Designing a minibinder against a Vagococcus post-transcriptional regulator

The target is a post-transcriptional regulator from Vagococcus, possibly a single domain of the full protein.

Target sequence: MTNKLKWREAFLLRHSLKRKLKEFHRAGYLNVVETEMWDYLIEKKWKSSSDKTITEYKNDIKNIVINDFFDYQQLKAQVKNVDSFDFGDIQDLL

The site lies mainly along a helix near the target's N-terminus, where Trp7, Phe11 and Leu12 sit among the polar Lys6, Arg8, Arg14, His15 and Arg19. The binder is a 93-residue helical protein that meets this surface with its helices 2, 3 and 4.

Starting binder: SKERRVKRYVRIMKRRVRRAVRLFLNGKISKDELIRRMDVLNIKFFDKVVEIDDRFLEYVETDNIENPVYRLALEFGDFMDDSFDRAVELKNQ

Folding the sequences together gives this model.
């Protein structure tokens, strides 16, 4: 089984996440949404670690650096574009 | 009281979770669809508890385990996790 966040933990962390989201919105990053924040935390912070306490999870949320978040979003978009790109076009250029 | 209202709502939400689990076990919905439905139920539960008791967020922030509304919310979270784990286990038999 993957190291997915439990519903109990998601429930307990949701307020902390929403406060962090408001912090980003106040800083002018109005396009950041809750689902993107969850995805970032699960994939970049929590997927490789399975035994964090609720306090450690809350600290991870508080410590999100907006540039790290956008770096993840850019990498995710680049992977998506490569997956949809026809490699035949690349071979023509070679 | 706020506790009694939350307790009643926990009972309603447990029934909804059990219904979704039953659909999954009967092959009517996929595992992914069960997860999606349980995510929605978890969000609805949170929002309703905040509506019933506007101090609920304080209990969460302070980990006020002595508060009965908070204990009921933790009970529901555990119920969600246990119900899903048990359902997946049974499906794999």
């Amino acid at each position: 089984m993957t190291n997915k966040l439990k519903w109990r933990e998601a429930f307990l962390l949701r307020h902390s996440l929403k406060r962090k989201l408001k912090e980003f919105h106040r800083a002018g990053y109005l396009n950041v949404v809750e689902t993107e924040m969850w995805d970032y935390l699960i994939e970049k912070k929590w997927k490789s670690s399975s035994d964090k306490t609720i306090t450690e999870y809350k600290n991870d949320i508080k410590n999100i650096v907006i540039n790290d978040f956008f770096d993840y979003q850019q990498l995710k978009a680049q992977v998506k574009n490569v997956d949809s790109f026809d490699f035949g076009d690349i071979q023509d250029l070679l | 009281s706020k506790e009694r209202r939350v307790k009643r709502y926990v009972r309603i939400m447990k029934r909804r979770v059990r219904r979704a689990v039953r659909l999954f076990l009967n092959g009517k919905i996929s595992k992914d669809e069960l997860i999606r439905r349980m995510d929605v139920l978890n969000i609805k539960f949170f929002d309703k508890v905040v509506e019933i008791d506007d101090r609920f967020l304080e209990y969460v922030e302070t980990d006020n385990i002595e508060n009965p509304v908070y204990r009921l919310a933790l009970e529901f979270g555990d119920f969600m996790d246990d119900s899903f784990d048990r359902a997946v286990e049974l499906k794999n038999q």

Every structure and effect described here comes from comparing computer-predicted complexes, and none is measured. Each mutant is built on and compared with the parent sequence, meaning the best design up to that point.

The first mutant combines E61N and D81L. Binder Glu61, in helix 3, touches target His15 and forms a salt bridge with Arg19, while Asp81, in helix 4, lies against target Lys6 and Trp7 and hydrogen-bonds to the backbone of Trp7 and Arg8. Predicted affinity falls sharply, and the model finds no reliable binding position. Asparagine lacks the charge for a salt bridge and leucine's side chain cannot hydrogen-bond, so either could be responsible.

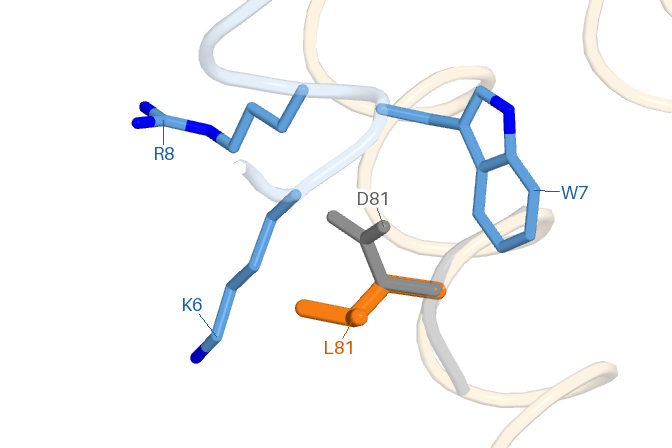
D81L is overlaid on the parent pose near target Lys6, Trp7 and Arg8, with the old side chain gray, the new one orange and target residues blue. Dashes in these pictures mark polar contacts in a single prediction; a bond that most other predictions lack is treated as absent in the text.

I35S and F46M alter helix 2, where Ile35 rests on target Trp7 and Phe46 on target Phe11. This mutant is a poorer predicted binder, with an uncertain pose. Reduced hydrophobic cover for the two rings is a possible cause, though the substitutions cannot be separated.

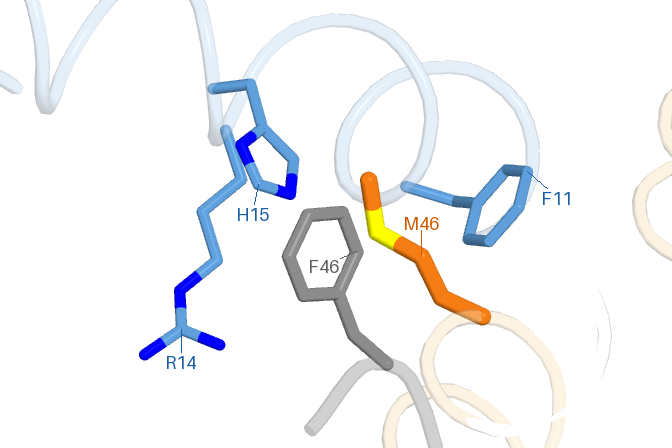
F46M is shown with target Phe11, Arg14 and His15.

L57P replaces a helix 3 leucine that contacts target His15. Predicted affinity is about the same. Proline still touches His15, the pose shifts, and binder Phe84 reaches target Met1. Although proline often disrupts helices, the model accommodates it here. The parent sequence is retained.

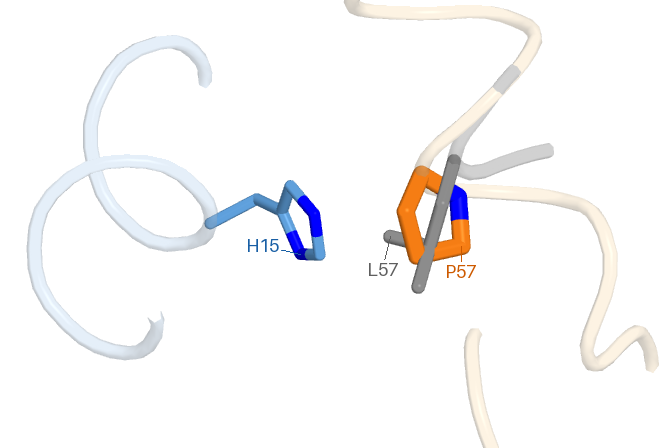
L57P is shown beside target His15.

F46A and D81N change the binder's ring against target Phe11 and its aspartate at the Trp7 and Arg8 backbone. The mutant performs much like the parent in silico and is not kept. In a shifted pose, Ala46 still touches Phe11, and Asn81 loses its packing with Trp7 but keeps the backbone hydrogen bonds and adds one to target Glu9. This suggests that hydrogen bonding matters more than charge at position 81.

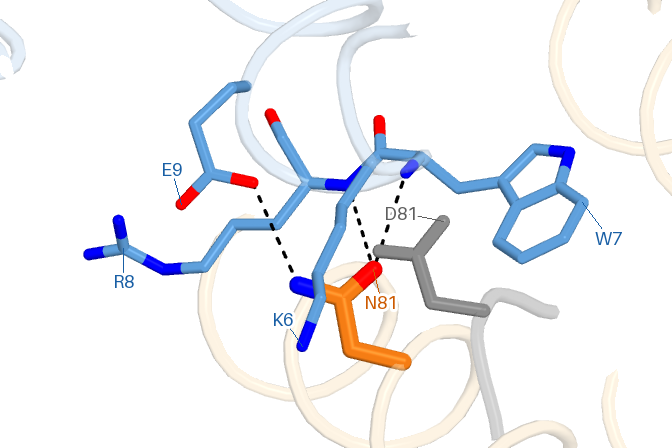
D81N is shown with target Lys6, Trp7, Arg8 and Glu9.

Next come D39G and D78E. Asp39, in helix 2, hydrogen-bonds to target Trp7, and Asp78, in helix 4, pairs with target Arg8. By the model, this mutant is less likely to bind, and its placement is unresolved. Glycine removes the hydrogen-bonding side chain and may loosen the helix, while glutamate keeps the charge but changes its reach. Either might contribute.

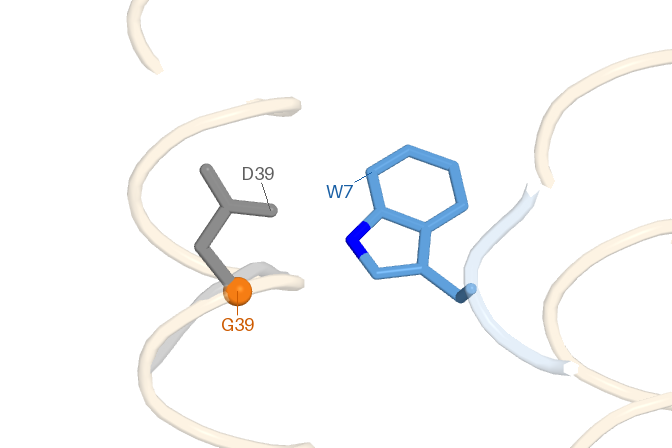
D39G is overlaid on the parent pose beside target Trp7.

D39E and E61I revisit the binder's hydrogen bond to Trp7 and its contacts with His15 and Arg19. The mutant underperforms by a wide margin in silico, yielding no dependable complex. Isoleucine cannot form the salt bridge, and the longer glutamate may be poorly placed for Trp7.

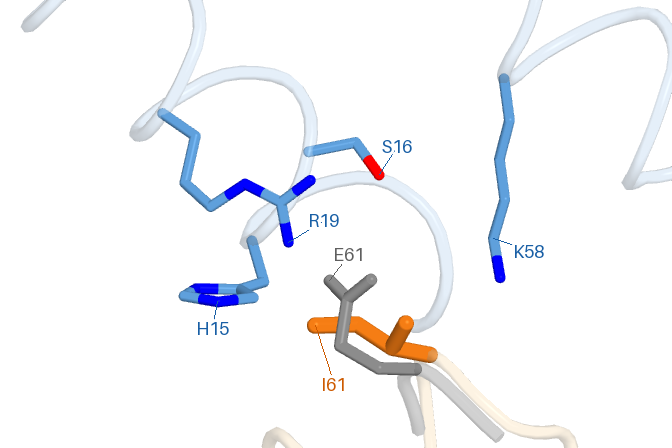
E61I is overlaid on the parent pose with target His15, Ser16, Arg19 and Lys58.

F45H and F46M replace neighboring helix 2 rings that both touch target Phe11. Predicted affinity holds steady, so the parent stays. Both new residues contact Phe11, and Met46 also reaches target Arg14 and His15, while binder Glu61 slips off His15. Since methionine is tolerated here, I35S becomes the likelier cause of the earlier loss with F46M, although it is never tested alone.

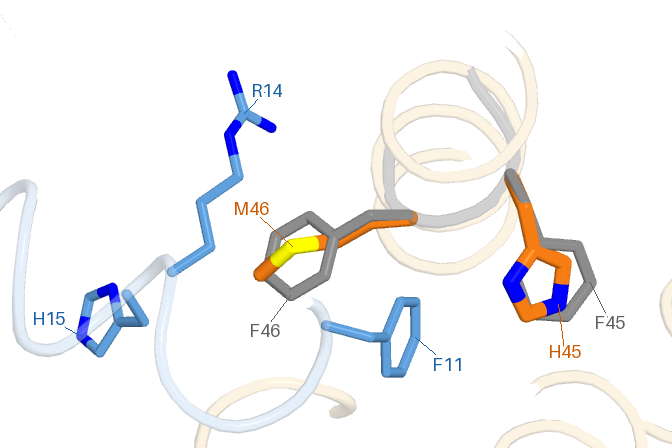
F45H and F46M are shown with target Phe11, Arg14 and His15, the old binder overlaid on the new pose.

V40A shortens a helix 2 residue that has no consistent target contact. The mutant is about as likely to bind as the parent, by the model, and is set aside. Alanine makes no consistent contact either, as expected for a position outside the interface.

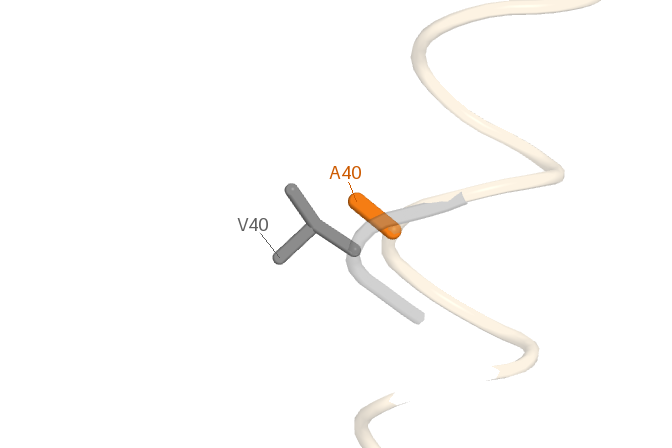
V40A is shown with no target residue near enough to draw.

F56L and G77V are made together. Phe56, in helix 3, contacts target Phe11, and Gly77, in helix 4, only grazes target Arg8. Predicted affinity rises greatly, and this mutant becomes the parent sequence. Leu56 keeps the Phe11 contact, while Val77 sits against both Arg8 and Phe11. Binder Glu61 gains a salt bridge with target Lys58 but leaves His15, Ile35 leaves Trp7, and Asn42 leaves Phe11. Valine plausibly fills a gap left by glycine, though the gain belongs to the pair.

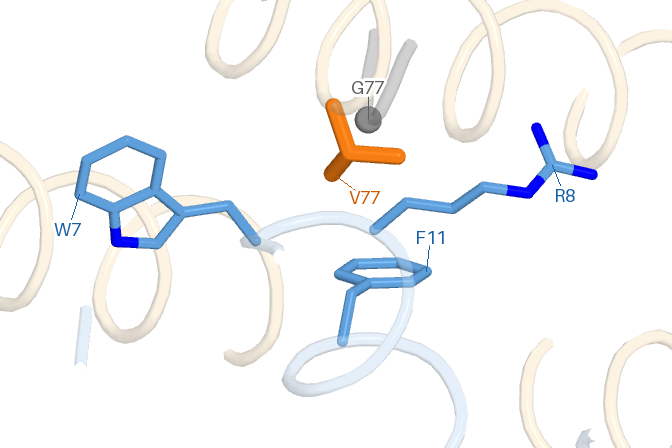
G77V is shown with target Trp7, Arg8 and Phe11.

M38D changes a helix 2 methionine that lies against target Trp7. It is a far poorer predicted binder, and the model cannot place it with confidence. The likely reason is that a short, charged side chain both removes hydrophobic packing and is costly to bury beside the indole ring.

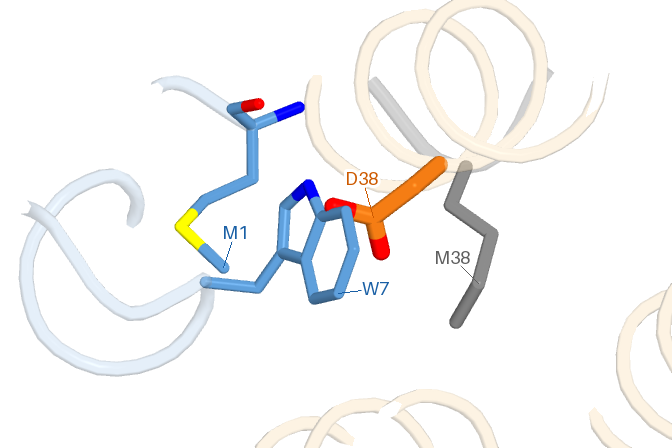
M38D is overlaid on the parent pose with target Met1 and Trp7.

N42F replaces the helix 2 asparagine that touches target Trp7 and hydrogen-bonds to its backbone. The mutant outperforms the parent in silico and is carried forward. Phe42 gives up the hydrogen bond but spans target Trp7, Ala10 and Phe11. Binder Val60, Tyr70 and Leu74 now meet Phe11, while Phe45 leaves it and Tyr70 leaves target Leu12. Burying this nonpolar patch appears to be worth more than the lost polar bond.

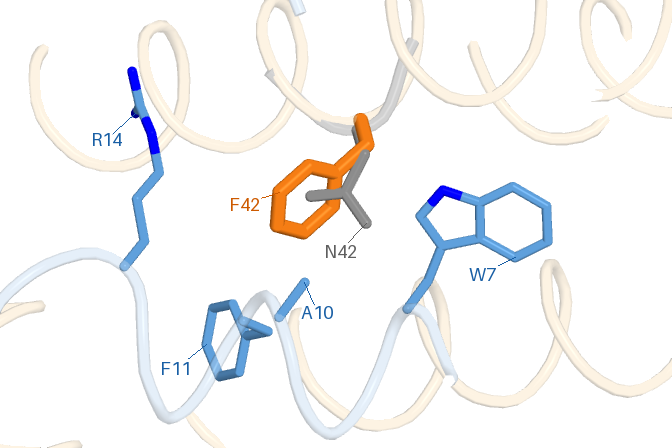
N42F is shown with target Trp7, Ala10, Phe11 and Arg14, the old binder overlaid on the new pose.

F42N and L56F restore two starting residues while leaving Val77 in place. In the parent, Phe42 covers target Trp7, Ala10 and Phe11, and Leu56 touches Phe11. Predicted affinity decreases. Asn42 regains its backbone hydrogen bond and Phe56 contacts Phe11, but binder Val60, Tyr70 and Leu74 lose that ring. This largely reverses the repacking seen with N42F, so position 42 may explain the loss, and the effect of position 56 remains unclear.

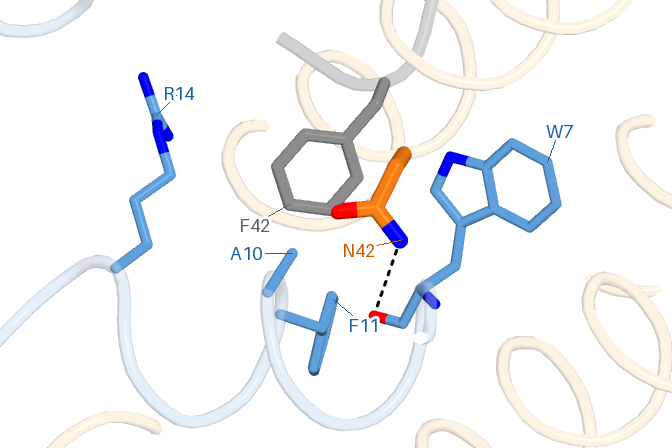
F42N is shown with target Trp7, Ala10, Phe11 and Arg14.

D39A is paired with A73L. Binder Asp39 now hydrogen-bonds to the target's Met1 backbone as well as Trp7, and Ala73, in helix 4, touches target Phe11. The model rates this mutant much less likely to bind and gives no trustworthy pose. Alanine cannot make those side-chain hydrogen bonds, and leucine may crowd Phe11.

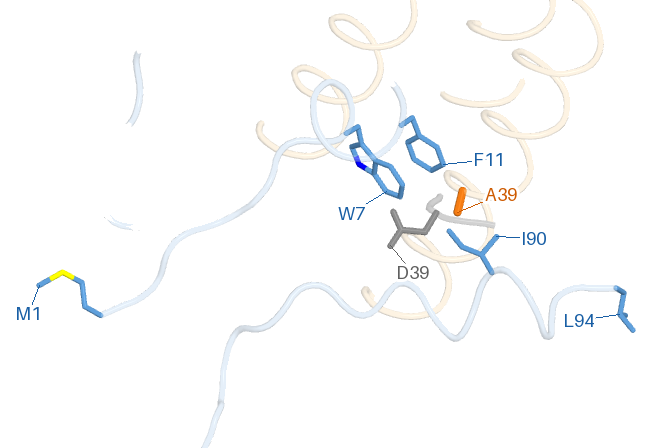
D39A is shown with target Met1, Trp7, Phe11, Ile90 and Leu94.

D47L and M80N affect the salt bridge from helix 2 to target Arg14 and a helix 4 contact with target Trp7. Predicted affinity falls steeply, leaving the binding mode undefined. Each substitution plausibly mismatches its surroundings, putting a hydrocarbon by a charge or an amide by a ring, but their shares of the loss are unknown.

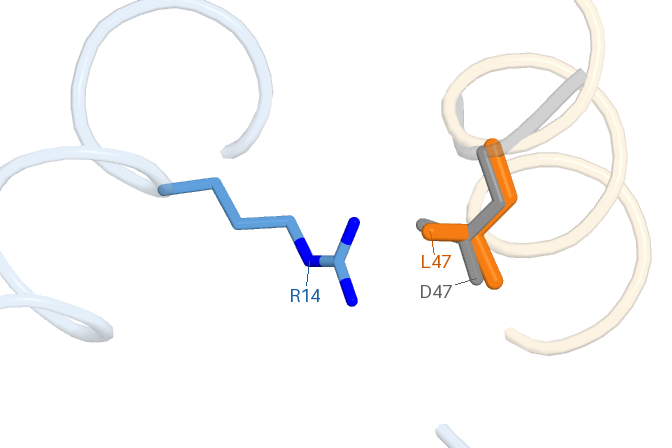
D47L is overlaid on the parent pose beside target Arg14.

F42N and F46H replace the binder rings that cover target Trp7, Ala10 and Phe11, and Phe11 and Arg14, respectively. The result underperforms in silico. His46 keeps both contacts and adds a hydrogen bond to Arg14, but Asn42 reaches only Trp7, and binder Val60, Tyr70 and Leu74 again lose Phe11. Given the earlier tolerance at position 46, losing Phe42 is the more probable cause.

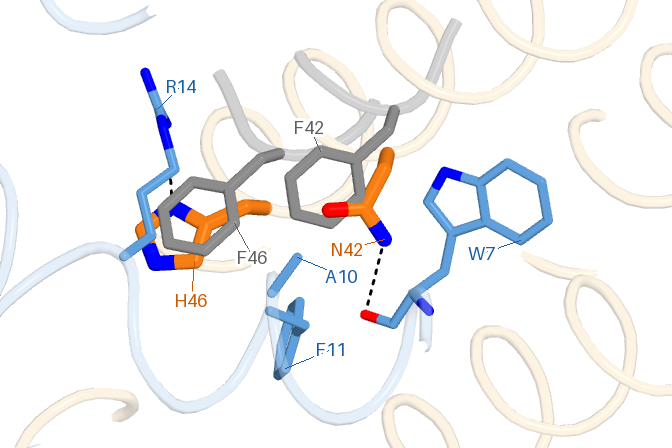
F42N and F46H are shown with target Trp7, Ala10, Phe11 and Arg14.

D85G removes a helix 4 aspartate that forms a salt bridge with target Lys6. Predicted affinity is essentially unchanged, and the parent stands. Glycine makes no lasting target contact, while binder Asp39 gains packing against target Met1. The salt bridge seems dispensable, perhaps because it lies at the edge of the site.

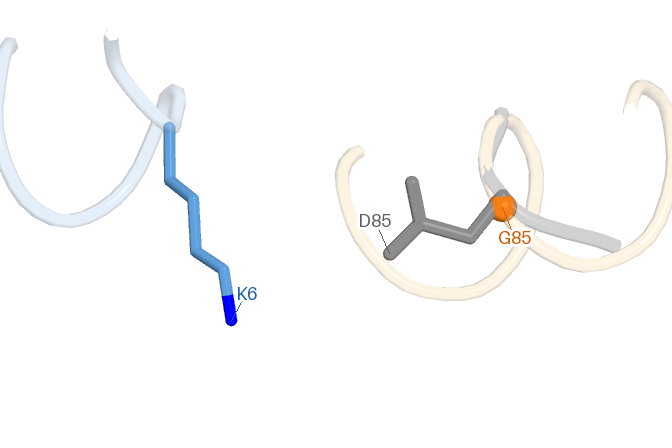
D85G is shown beside target Lys6.

E61M comes with Y70F. Binder Glu61 touches target His15 and pairs with Arg19 and Lys58, and Tyr70, in helix 4, rests on target Phe11. This mutant is a poorer predicted binder. Met61 keeps the His15 contact but loses the salt bridges, whereas Phe70 keeps Phe11 and adds target Leu12. The missing charge is the likelier explanation, consistent with the other Glu61 mutants, though none changes that residue alone.

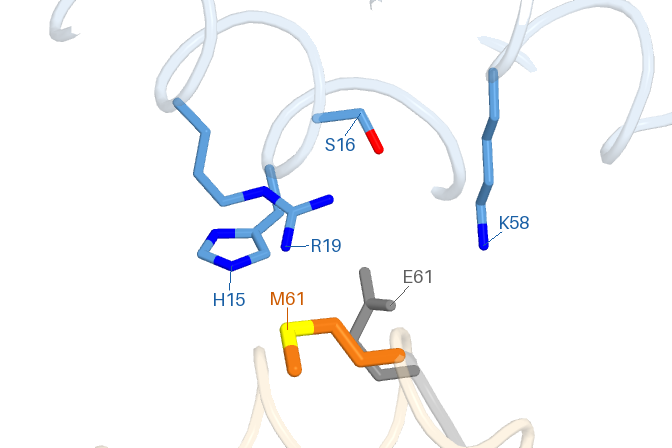
E61M is shown with target His15, Ser16, Arg19 and Lys58.

The best design overall carries N42F, F56L and G77V. It is a far better predicted binder than the starting design, and its interface is modelled with confidence.

Final binder: SKERRVKRYVRIMKRRVRRAVRLFLNGKISKDELIRRMDVLFIKFFDKVVEIDDRLLEYVETDNIENPVYRLALEFVDFMDDSFDRAVELKNQ

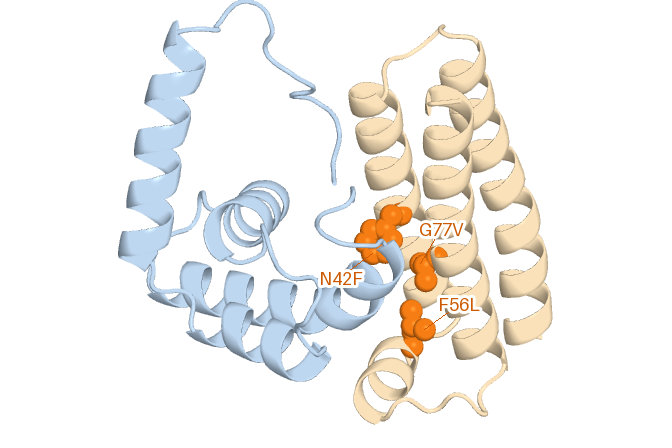
The final complex is shown with the target pale blue, the binder pale orange and the side chains that differ from the start as orange spheres.

The predictions favor a binder that encloses target Trp7 and Phe11 in nonpolar side chains. The clearest evidence supports an aromatic ring at binder position 42, spanning both, and a hydrophobic residue such as methionine at 38, where aspartate should be avoided. Leu56 and Val77 are favored as a pair around Phe11. Keeping Ala73 small and Met80 nonpolar is prudent, although both are tested only in double mutants.

Around this core, the predictions favor Asp39 for hydrogen bonds to target Trp7 and Met1, an acceptor such as aspartate or asparagine at 81 for the Trp7 and Arg8 backbone, and acidic residues facing the target's positive charges: Asp47 for Arg14, Glu61 for Arg19 and Lys58, and Asp78 for Arg8. These preferences also rest on paired substitutions, but every mutant that replaces Asp39 or Glu61 lowers predicted affinity. Binder positions 40, 45, 46, 57 and 85 accept at least some substitutions, without predicted gain.